The starting design was a 63-residue minibinder that laid two helices across its target, a transcription factor zinc-finger domain-containing protein from Pseudoalteromonas. All structures and binding changes described here were computed from predicted interfaces, and none was measured.

Target sequence: MRCVCKECDFQVWKGYGEIGFGCKCGYSWLPEKYYAALDGKGTFTFSAFSTHLNTTIGTASKHGCPQCSNTLVDKNLDEITLTHCENCKGVLFNLTQSRVFFQFYKLPNYDNRALHMLSDLPFIALLFS

Starting design: SLKKKILKIVEKAFWAAMERLSDENEAKYESGEISEEEAIEMADIMETAYLIFMEIKQRVNSQ

Modelled complex:
Amino acid sequence: MRCVCKECDFQVWKGYGEIGFGCKCGYSWLPEKYYAALDGKGTFTFSAFSTHLNTTIGTASKHGCPQCSNTLVDKNLDEITLTHCENCKGVLFNLTQSRVFFQFYKLPNYDNRALHMLSDLPFIALLFS
Amino acid sequence: SLKKKILKIVEKAFWAAMERLSDENEAKYESGEISEEEAIEMADIMETAYLIFMEIKQRVNSQ
Repeated sequence: MRCVCKECDFQVWKGYGEIGFGCKCGYSWLPEKYYAALDGKGTFTFSAFSTHLNTTIGTASKHGCPQCSNTLVDKNLDEITLTHCENCKGVLFNLTQSRVFFQFYKLPNYDNRALHMLSDLPFIALLFS
Repeated sequence: SLKKKILKIVEKAFWAAMERLSDENEAKYESGEISEEEAIEMADIMETAYLIFMEIKQRVNSQ
């Protein structure tokens, strides 16, 4: 799956849809199945988010959808900004937008488990200062 | 800088680990070893690890 930056392919996680991570540009692609599964975590409700997302008027993005090639739509949902595919229902975040999304909805804090997974990487400790 | 050289090595290992975990998680879910909820939880942990790693990368590159 080509990243919207057009300079790399997404690193694709396949366990629940085709979630994409950009390796150098910091974009992430979250299919509808993924954020539907966030329902009930933190303050996130799928029906409320989906309704807000689908009723928000946005502006045409310069990016095409990585799944269906339709023009994406840039949207503001209160404090959240994102880019939405109105055909596939997937959402594109850059790094900052993704952090704001998770913080705004108080999504579960997996920091300890994530840090444990990262601790198995060679030389990771040398990057902490 | 030394940290930028180390980051290059660590990032390669990070993406290799993400690919292995993704393949393992999908295989476990399809075989029924884990539930849908467990598969989603692993996806959330992987997303959290991605966000933390990108913050580390951003910090190292700004030094």

The binder's first helix ran from a hydrophobic patch near the target's C-terminus (L121, F123, L126, L127) to the strand carrying target W13 and K14. The second helix returned past target Y16, Y34 and Y110, set A49 against target A114 and L118, and hydrogen-bonded to the target backbone through Y50. Each variant was made from the best design so far, called the parent, and compared with it. Residues belong to the binder unless marked as the target's.

The swaps I6→L/E36→R changed a residue lying against target L126 and L127 and another hydrogen-bonded to target Y16. In this variant, predicted recognition of the target was improved, and it became the parent. L6 lay against target F123 and L126, while R36 still touched target Y16 without the hydrogen bond. Leucine may have suited the hydrophobic patch, but the contacts did not clearly explain the gain.

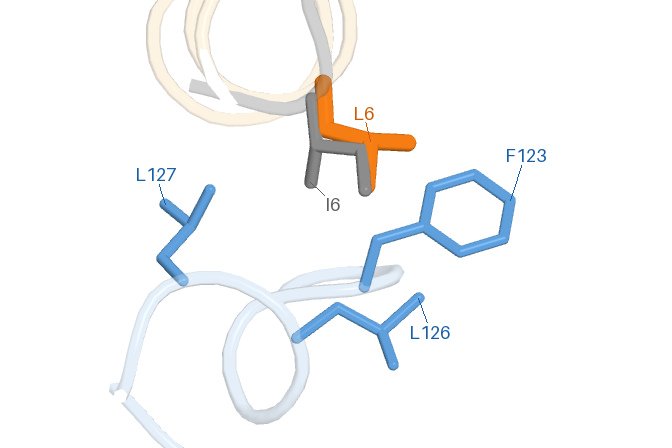
I6→L beside target F123, L126 and L127, with the old side chain gray, the new one orange and target residues blue. The close-ups each come from a single predicted structure, whose polar contacts are dashed; only those that persist from model to model count as bonds in the text.

In A49→V/F53→L, the alanine had rested on target A114 and L118 and the phenylalanine on target I124. The computed effect was strongly unfavorable for binding, and the parent was kept. The variant could not be placed reliably on the target. Valine may have crowded a close approach between helices, or leucine may have left the ring's space unfilled.

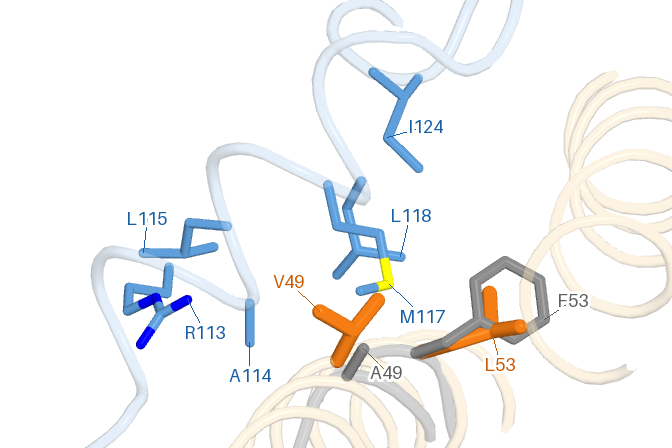
A49→V/F53→L laid onto the parent's pose, near target A114, L118 and I124.

E11→M/Y50→D replaced a glutamate that grazed target K24 and a tyrosine that touched target W13 and hydrogen-bonded to the backbone of target C23, G26 and Y27. The pair pushed predicted binding sharply downward and was dropped. No dependable binding mode emerged. The tyrosine was the likelier loss, since aspartate is too short to make the same bonds and would put a charge where a ring had packed.

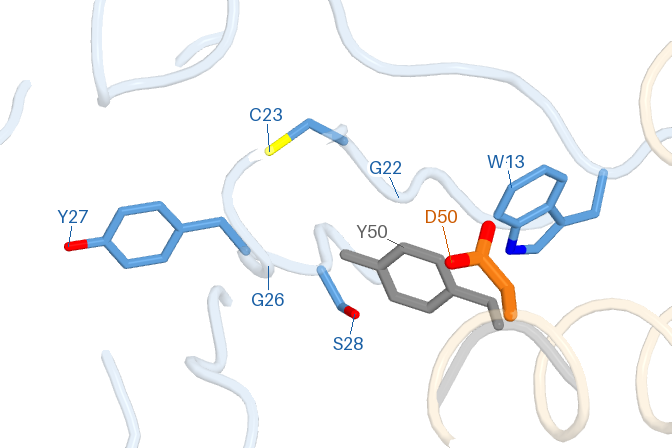
Y50→D laid onto the parent's pose, near target W13, C23, G26 and Y27.

The binder was next altered by K3→M/A13→K/Y29→E, at residues that had contacted target S129, P122 and Y16, respectively. Its modelled grip was greatly loosened, so the parent stood. The variant's position on the target was uncertain. A long lysine in an alanine's space and the loss of an aromatic contact were both plausible causes.

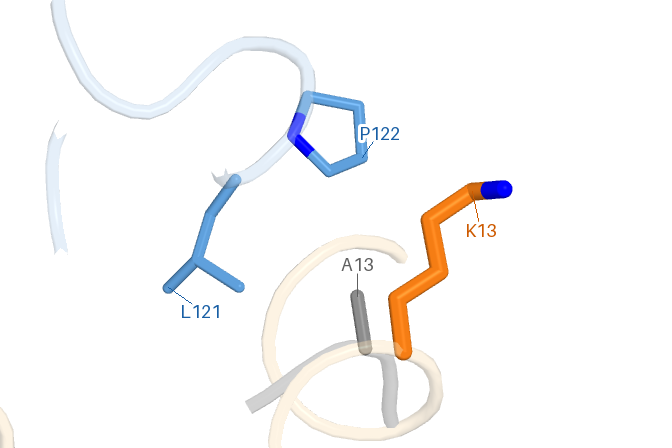
A13→K laid onto the parent's pose, beside target L121 and P122.

Y50→L/M54→W/Q58→M exchanged the backbone-binding tyrosine, a methionine against target G26 and L95, and a glutamine at the edge of target L95. With these swaps in place, the binder was predicted to underperform the parent by a wide margin, and they were discarded. No trustworthy pose was found. Leucine cannot supply tyrosine's hydrogen bonds, suggesting that hydrophobicity alone was insufficient at position 50, although the bulky W54 could also have interfered.

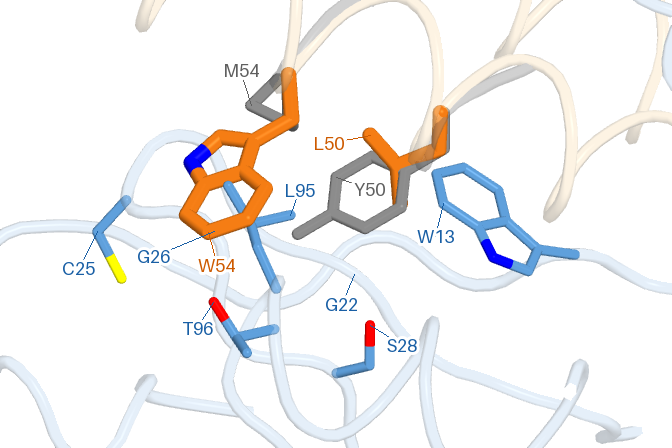
Y50→L/M54→W laid onto the parent's pose, near target W13, G22, G26 and L95.

In L6→W/E26→K/M42→K, the old residues had touched target F123 and L126, target K14 and, faintly, target M117. Predicted recognition was far poorer than in the parent, which was retained. W6 kept the leucine's neighbors, but K26 scarcely reached target K14 and K42 had no stable partner. Repulsion between K26 and the target lysine may have contributed.

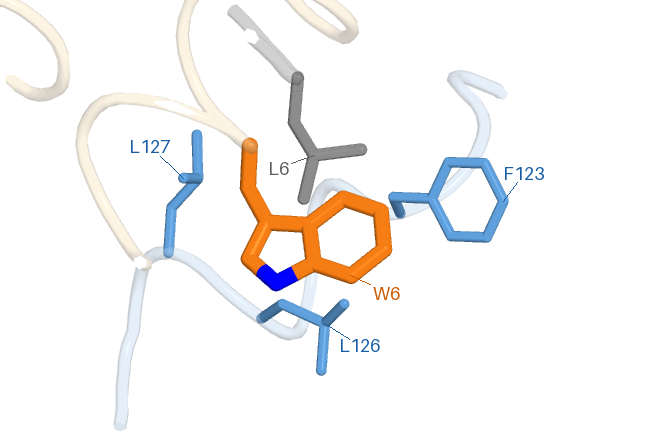
L6→W beside target F123, L126 and L127.

A39→S/D44→I changed an alanine against target G15 and an aspartate that hydrogen-bonded to target Y34 and formed a salt bridge with target K41. The computed effect was favorable for binding, and both swaps were carried forward. S39 hydrogen-bonded to the backbone of target Y16, while I44 settled among target L38, K41, Y105 and Y110. This largely nonpolar site may have preferred an uncharged side chain, though the serine's new bond could equally have helped.

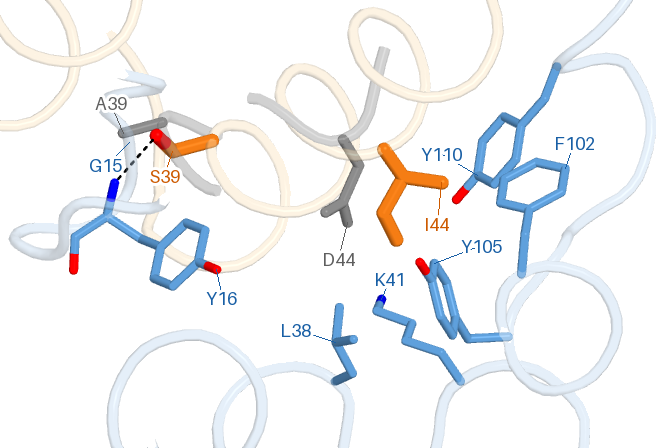
A39→S/D44→I with target Y16, L38, K41, Y105 and Y110.

I40→V/I44→T shortened both that new isoleucine and one lying against target Y16 and A37. The swaps moved predicted binding essentially nowhere and were not adopted. V40 kept its neighbors and added target Y34, while T44 hydrogen-bonded to target Y34 and touched target F102 and Y110. The polar bond may have compensated for reduced hydrophobic bulk.

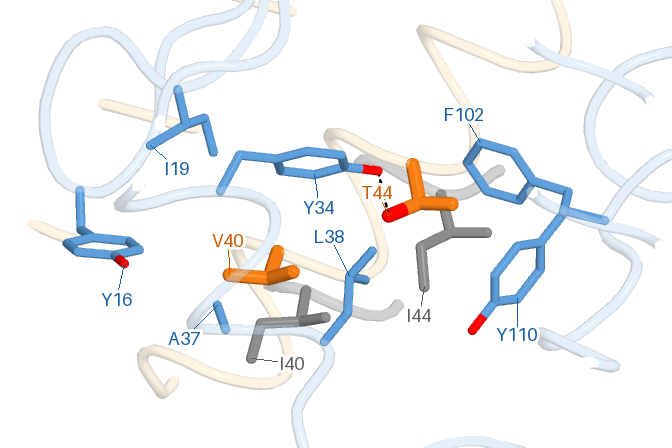
I40→V/I44→T with target Y16, Y34, A37, F102 and Y110.

The binder was then altered by R36→E/I40→L, where the arginine had brushed target Y16 and A37 and the isoleucine had rested against both. Its predicted grip was loosened, and the parent remained. E36 touched target Y16, but L40 shifted from that residue to target Y34, and E26 lost its bond to the target Y16 backbone. Given the tolerance of valine, position 40 may have favored a β-branched shape.

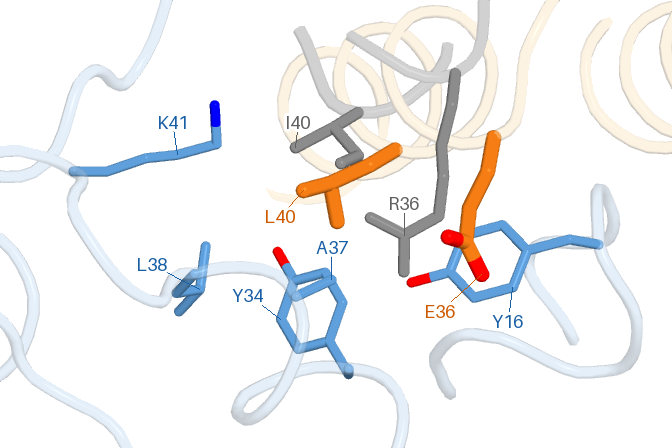
R36→E/I40→L with target Y16, Y34 and A37.

I9→R/M18→G/E41→R replaced residues in contact with target F123, W13 and Y110, respectively. With these in place, the binder was predicted to roughly match the parent, which was kept. R9 and G18 made only glancing contacts, and R41 stayed on target Y110 despite the nearby positive charge of target R113. These positions seemed tolerant, although new packing by L6 and V10 may have offset some losses.

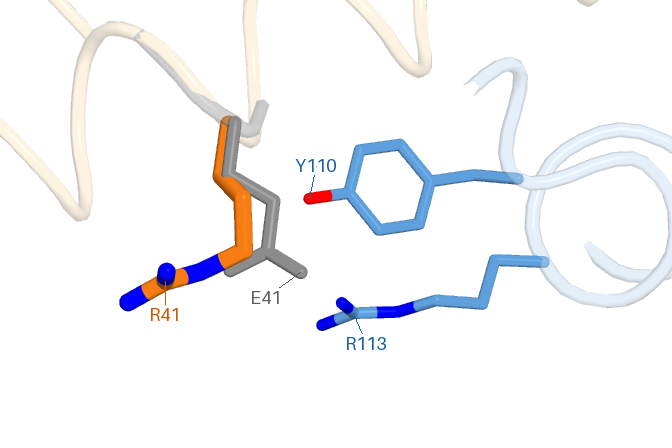
E41→R beside target Y110 and R113.

In Y29→L/E47→P, the tyrosine had covered target Y16 and G17 and the glutamate had hydrogen-bonded to target Y105. Modelled recognition was much poorer than in the parent, and the variant was set aside. L29 retained only target Y16, and P47 met target W13 and F102. Proline lacks the amide hydrogen that a helix needs and probably strained the second helix, though losing the ring at position 29 may also have mattered.

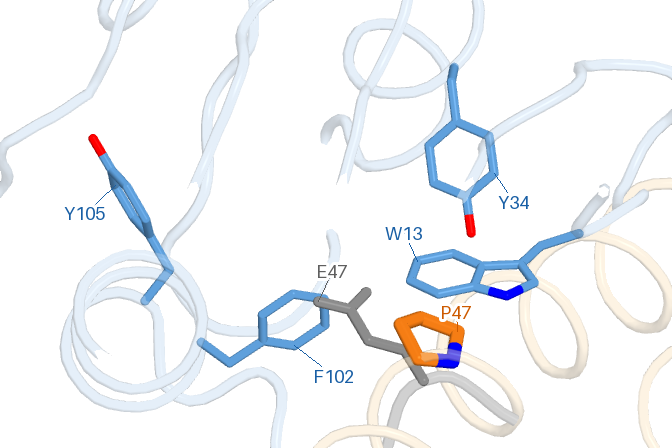
E47→P with target W13, Y34, F102 and Y105.

E26→I/E55→L exchanged two glutamates, one lying against target K14 and bonded to the backbone of target Y16 and G17, the other salt-bridged to target R99. The computed effect was unfavorable, leaving the parent unchanged. I26 still touched target K14 and G15, and L55 touched target R99, but the polar bonds were gone. Nonpolar contact was apparently a poor substitute beside these basic residues.

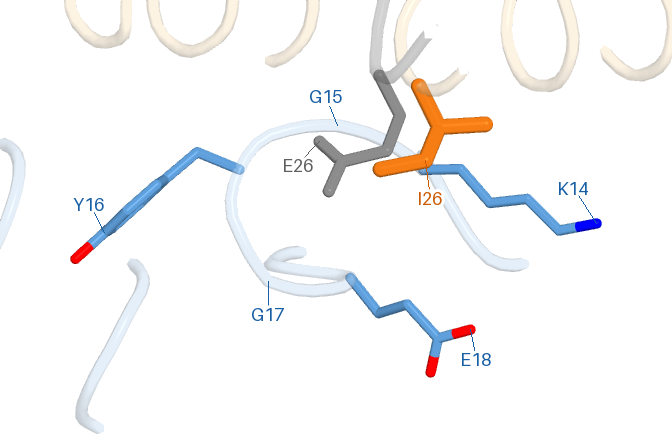
E26→I beside target K14, G15, Y16 and G17.

S22→K/E41→D changed a serine hydrogen-bonded to the backbone of target K14 and a glutamate resting on target Y110. The pair drove predicted binding steeply downward and was not kept. D41 gained a salt bridge to target K41 and a hydrogen bond to target Y110. K22, however, lay against target V12 and W13 without the serine's bond, while D23 lost its salt bridge and E26 its backbone bonds. The long lysine probably disturbed this polar network.

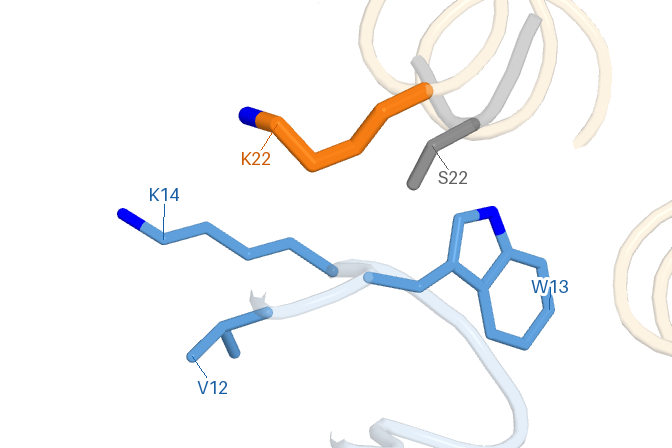
S22→K beside target V12, W13 and K14.

The binder was altered by S22→E/D23→E, replacing the same serine and the aspartate paired with target K14. Its modelled hold was weakened, so the parent stayed. E22 leaned on target W13 and K14 without the backbone bond, and E23 found no lasting contact. Long side chains of either charge had now accompanied losses at position 22, suggesting a preference for a small hydrogen-bonding residue.

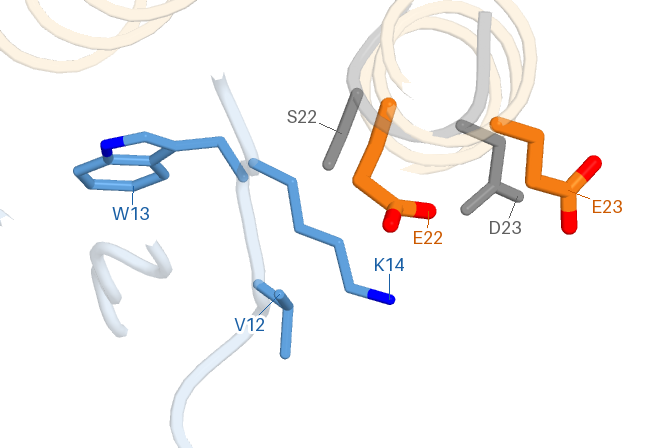
S22→E/D23→E beside target V12, W13 and K14.

In E19→D/E26→R/L51→F, E19 had lacked a steady partner, E26 had engaged target K14 through G17, and L51 had touched target F102. With these swaps, the binder was predicted to underperform the parent, and none was retained. D19 grazed target Q11, R26 touched target K14 without the backbone bonds, and F51 moved to target L95 and S98. The result again pointed to a preference for glutamate at position 26, though no variant changed it alone.

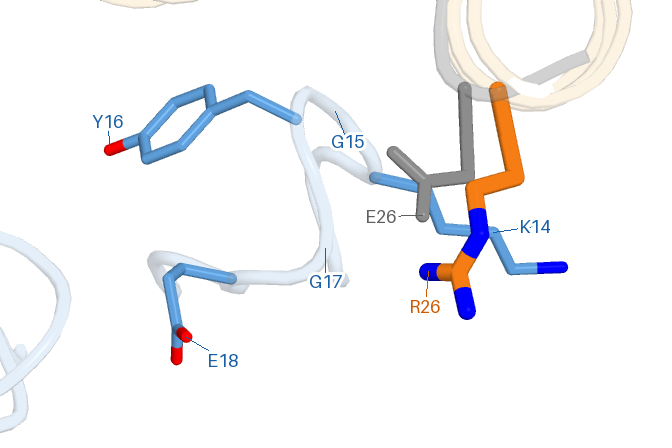
E26→R beside target K14, G15, Y16 and G17.

L6→I/I44→V changed the leucine on target F123 and L126 and the isoleucine among target L38, K41, Y105 and Y110. Predicted recognition was about equal to that of the parent, which was kept. I6 returned to target L126 and L127, and V44 held target Y105 and Y110. Both sites seemed to accept similar aliphatic residues, unless opposing effects had cancelled.

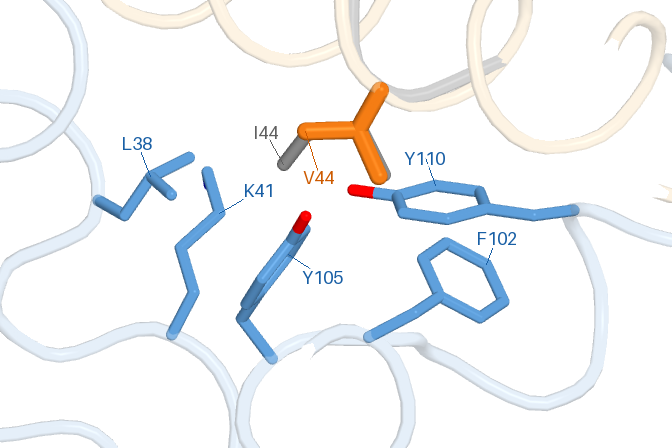
I44→V with target L38, K41, Y105 and Y110.

A17→Y/R36→E/E47→H replaced an alanine just reaching target L121, an arginine skimming target Y16 and A37, and the glutamate bonded to target Y105. The computed effect was favorable, and this variant became the parent. Y17 spread over target M117, D120 and L121 and hydrogen-bonded to that aspartate, while E36 touched target Y16. H47 nestled against target L30 and Y34 and hydrogen-bonded to target W13 and S28. Both new rings plausibly helped by combining packing with polar bonds, but their shares could not be separated.

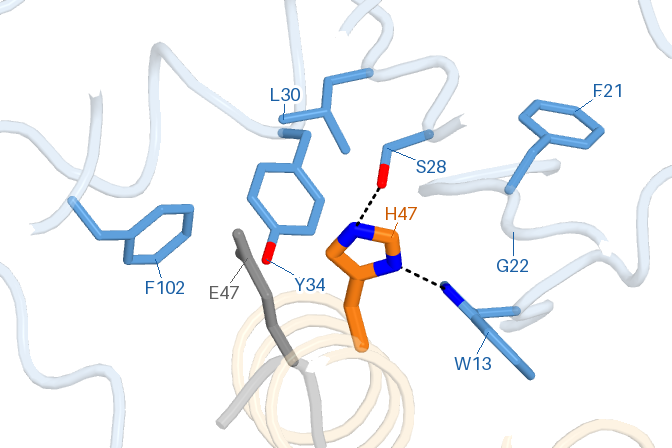
E47→H with target W13, S28, L30 and Y34.

In Y29→M/E36→F, both old residues had touched target Y16, and the tyrosine also target G15. The swaps pushed predicted binding far downward and were dropped. F36 lay against target Y16 and A37, but M29 made no stable contact and S39 lost its backbone bond. Every replacement of Y29 had come with a large loss, suggesting that its ring helped seat this target loop, although other swaps were always present.

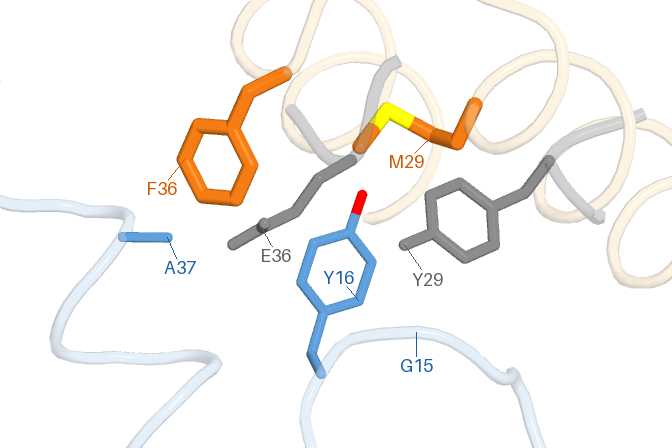
Y29→M/E36→F with target G15, Y16 and A37.

The binder was altered by E36→F/E41→R/I45→V, where E36 had touched target Y16, E41 had formed salt bridges with target K41 and R113, and I45 had rested on target R113 and A114. Its predicted grip was loosened, and the parent stood. F36 added target A37 and V45 added target Y110, but R41 lost both bridges and sat near target R113. Charge repulsion may have contributed, yet an earlier parent without those bridges had tolerated E41→R, so the cause remained uncertain.

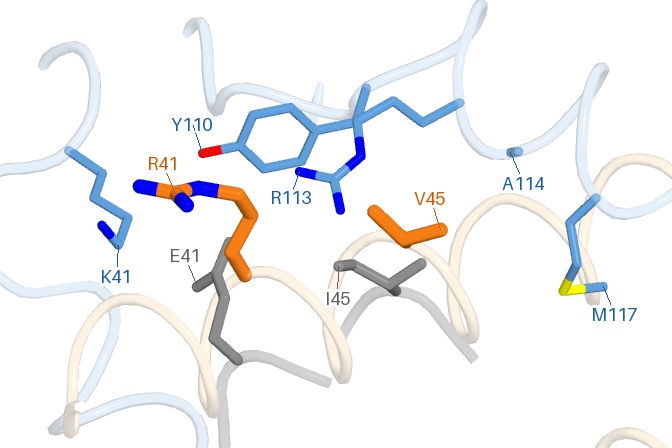
E41→R/I45→V with target K41, Y110, R113 and A114.

The best design overall carried I6→L/A17→Y/A39→S/D44→I/E47→H, with position 36 back at its original glutamate. It was predicted to bind far better than the starting design, and its interface was modelled with confidence.

Final design: SLKKKLLKIVEKAFWAYMERLSDENEAKYESGEISEEESIEMAIIMHTAYLIFMEIKQRVNSQ

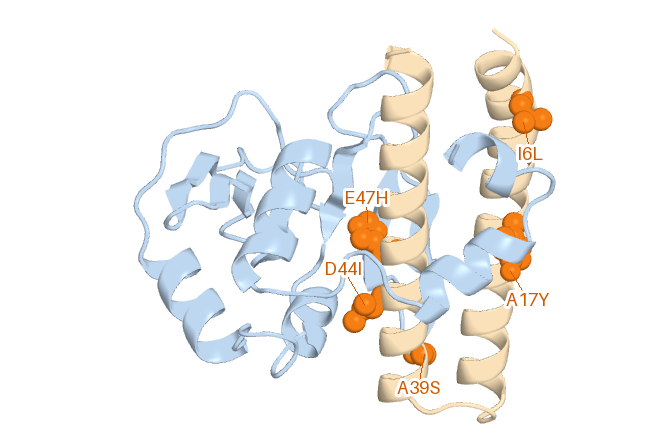
The final complex, with the target pale blue, the binder pale orange and the side chains that differ from the start as orange spheres.

Because swaps always came in groups, the preferences at single positions were inferences. In the middle of the interface, the predictions favored tyrosine at 50 to bond with the target backbone, a small A49 and an aromatic F53 against the target's hydrophobic helices, and rings able to hydrogen-bond at 17 and 47. They also favored an uncharged β-branched residue at 44, isoleucine or valine at 40, and leucine or isoleucine at 6. Along target K14 to Y16, they favored small hydrogen-bonding serines at 22 and 39, acidic D23 and E26, and tyrosine at 29, while E55 complemented target R99.

The predictions disfavored variants that replaced Y50 or Y29, enlarged the small residues at 13, 22 or 49, put phenylalanine at 36 or proline within the second helix, or set a basic or nonpolar residue at 26 opposite target K14.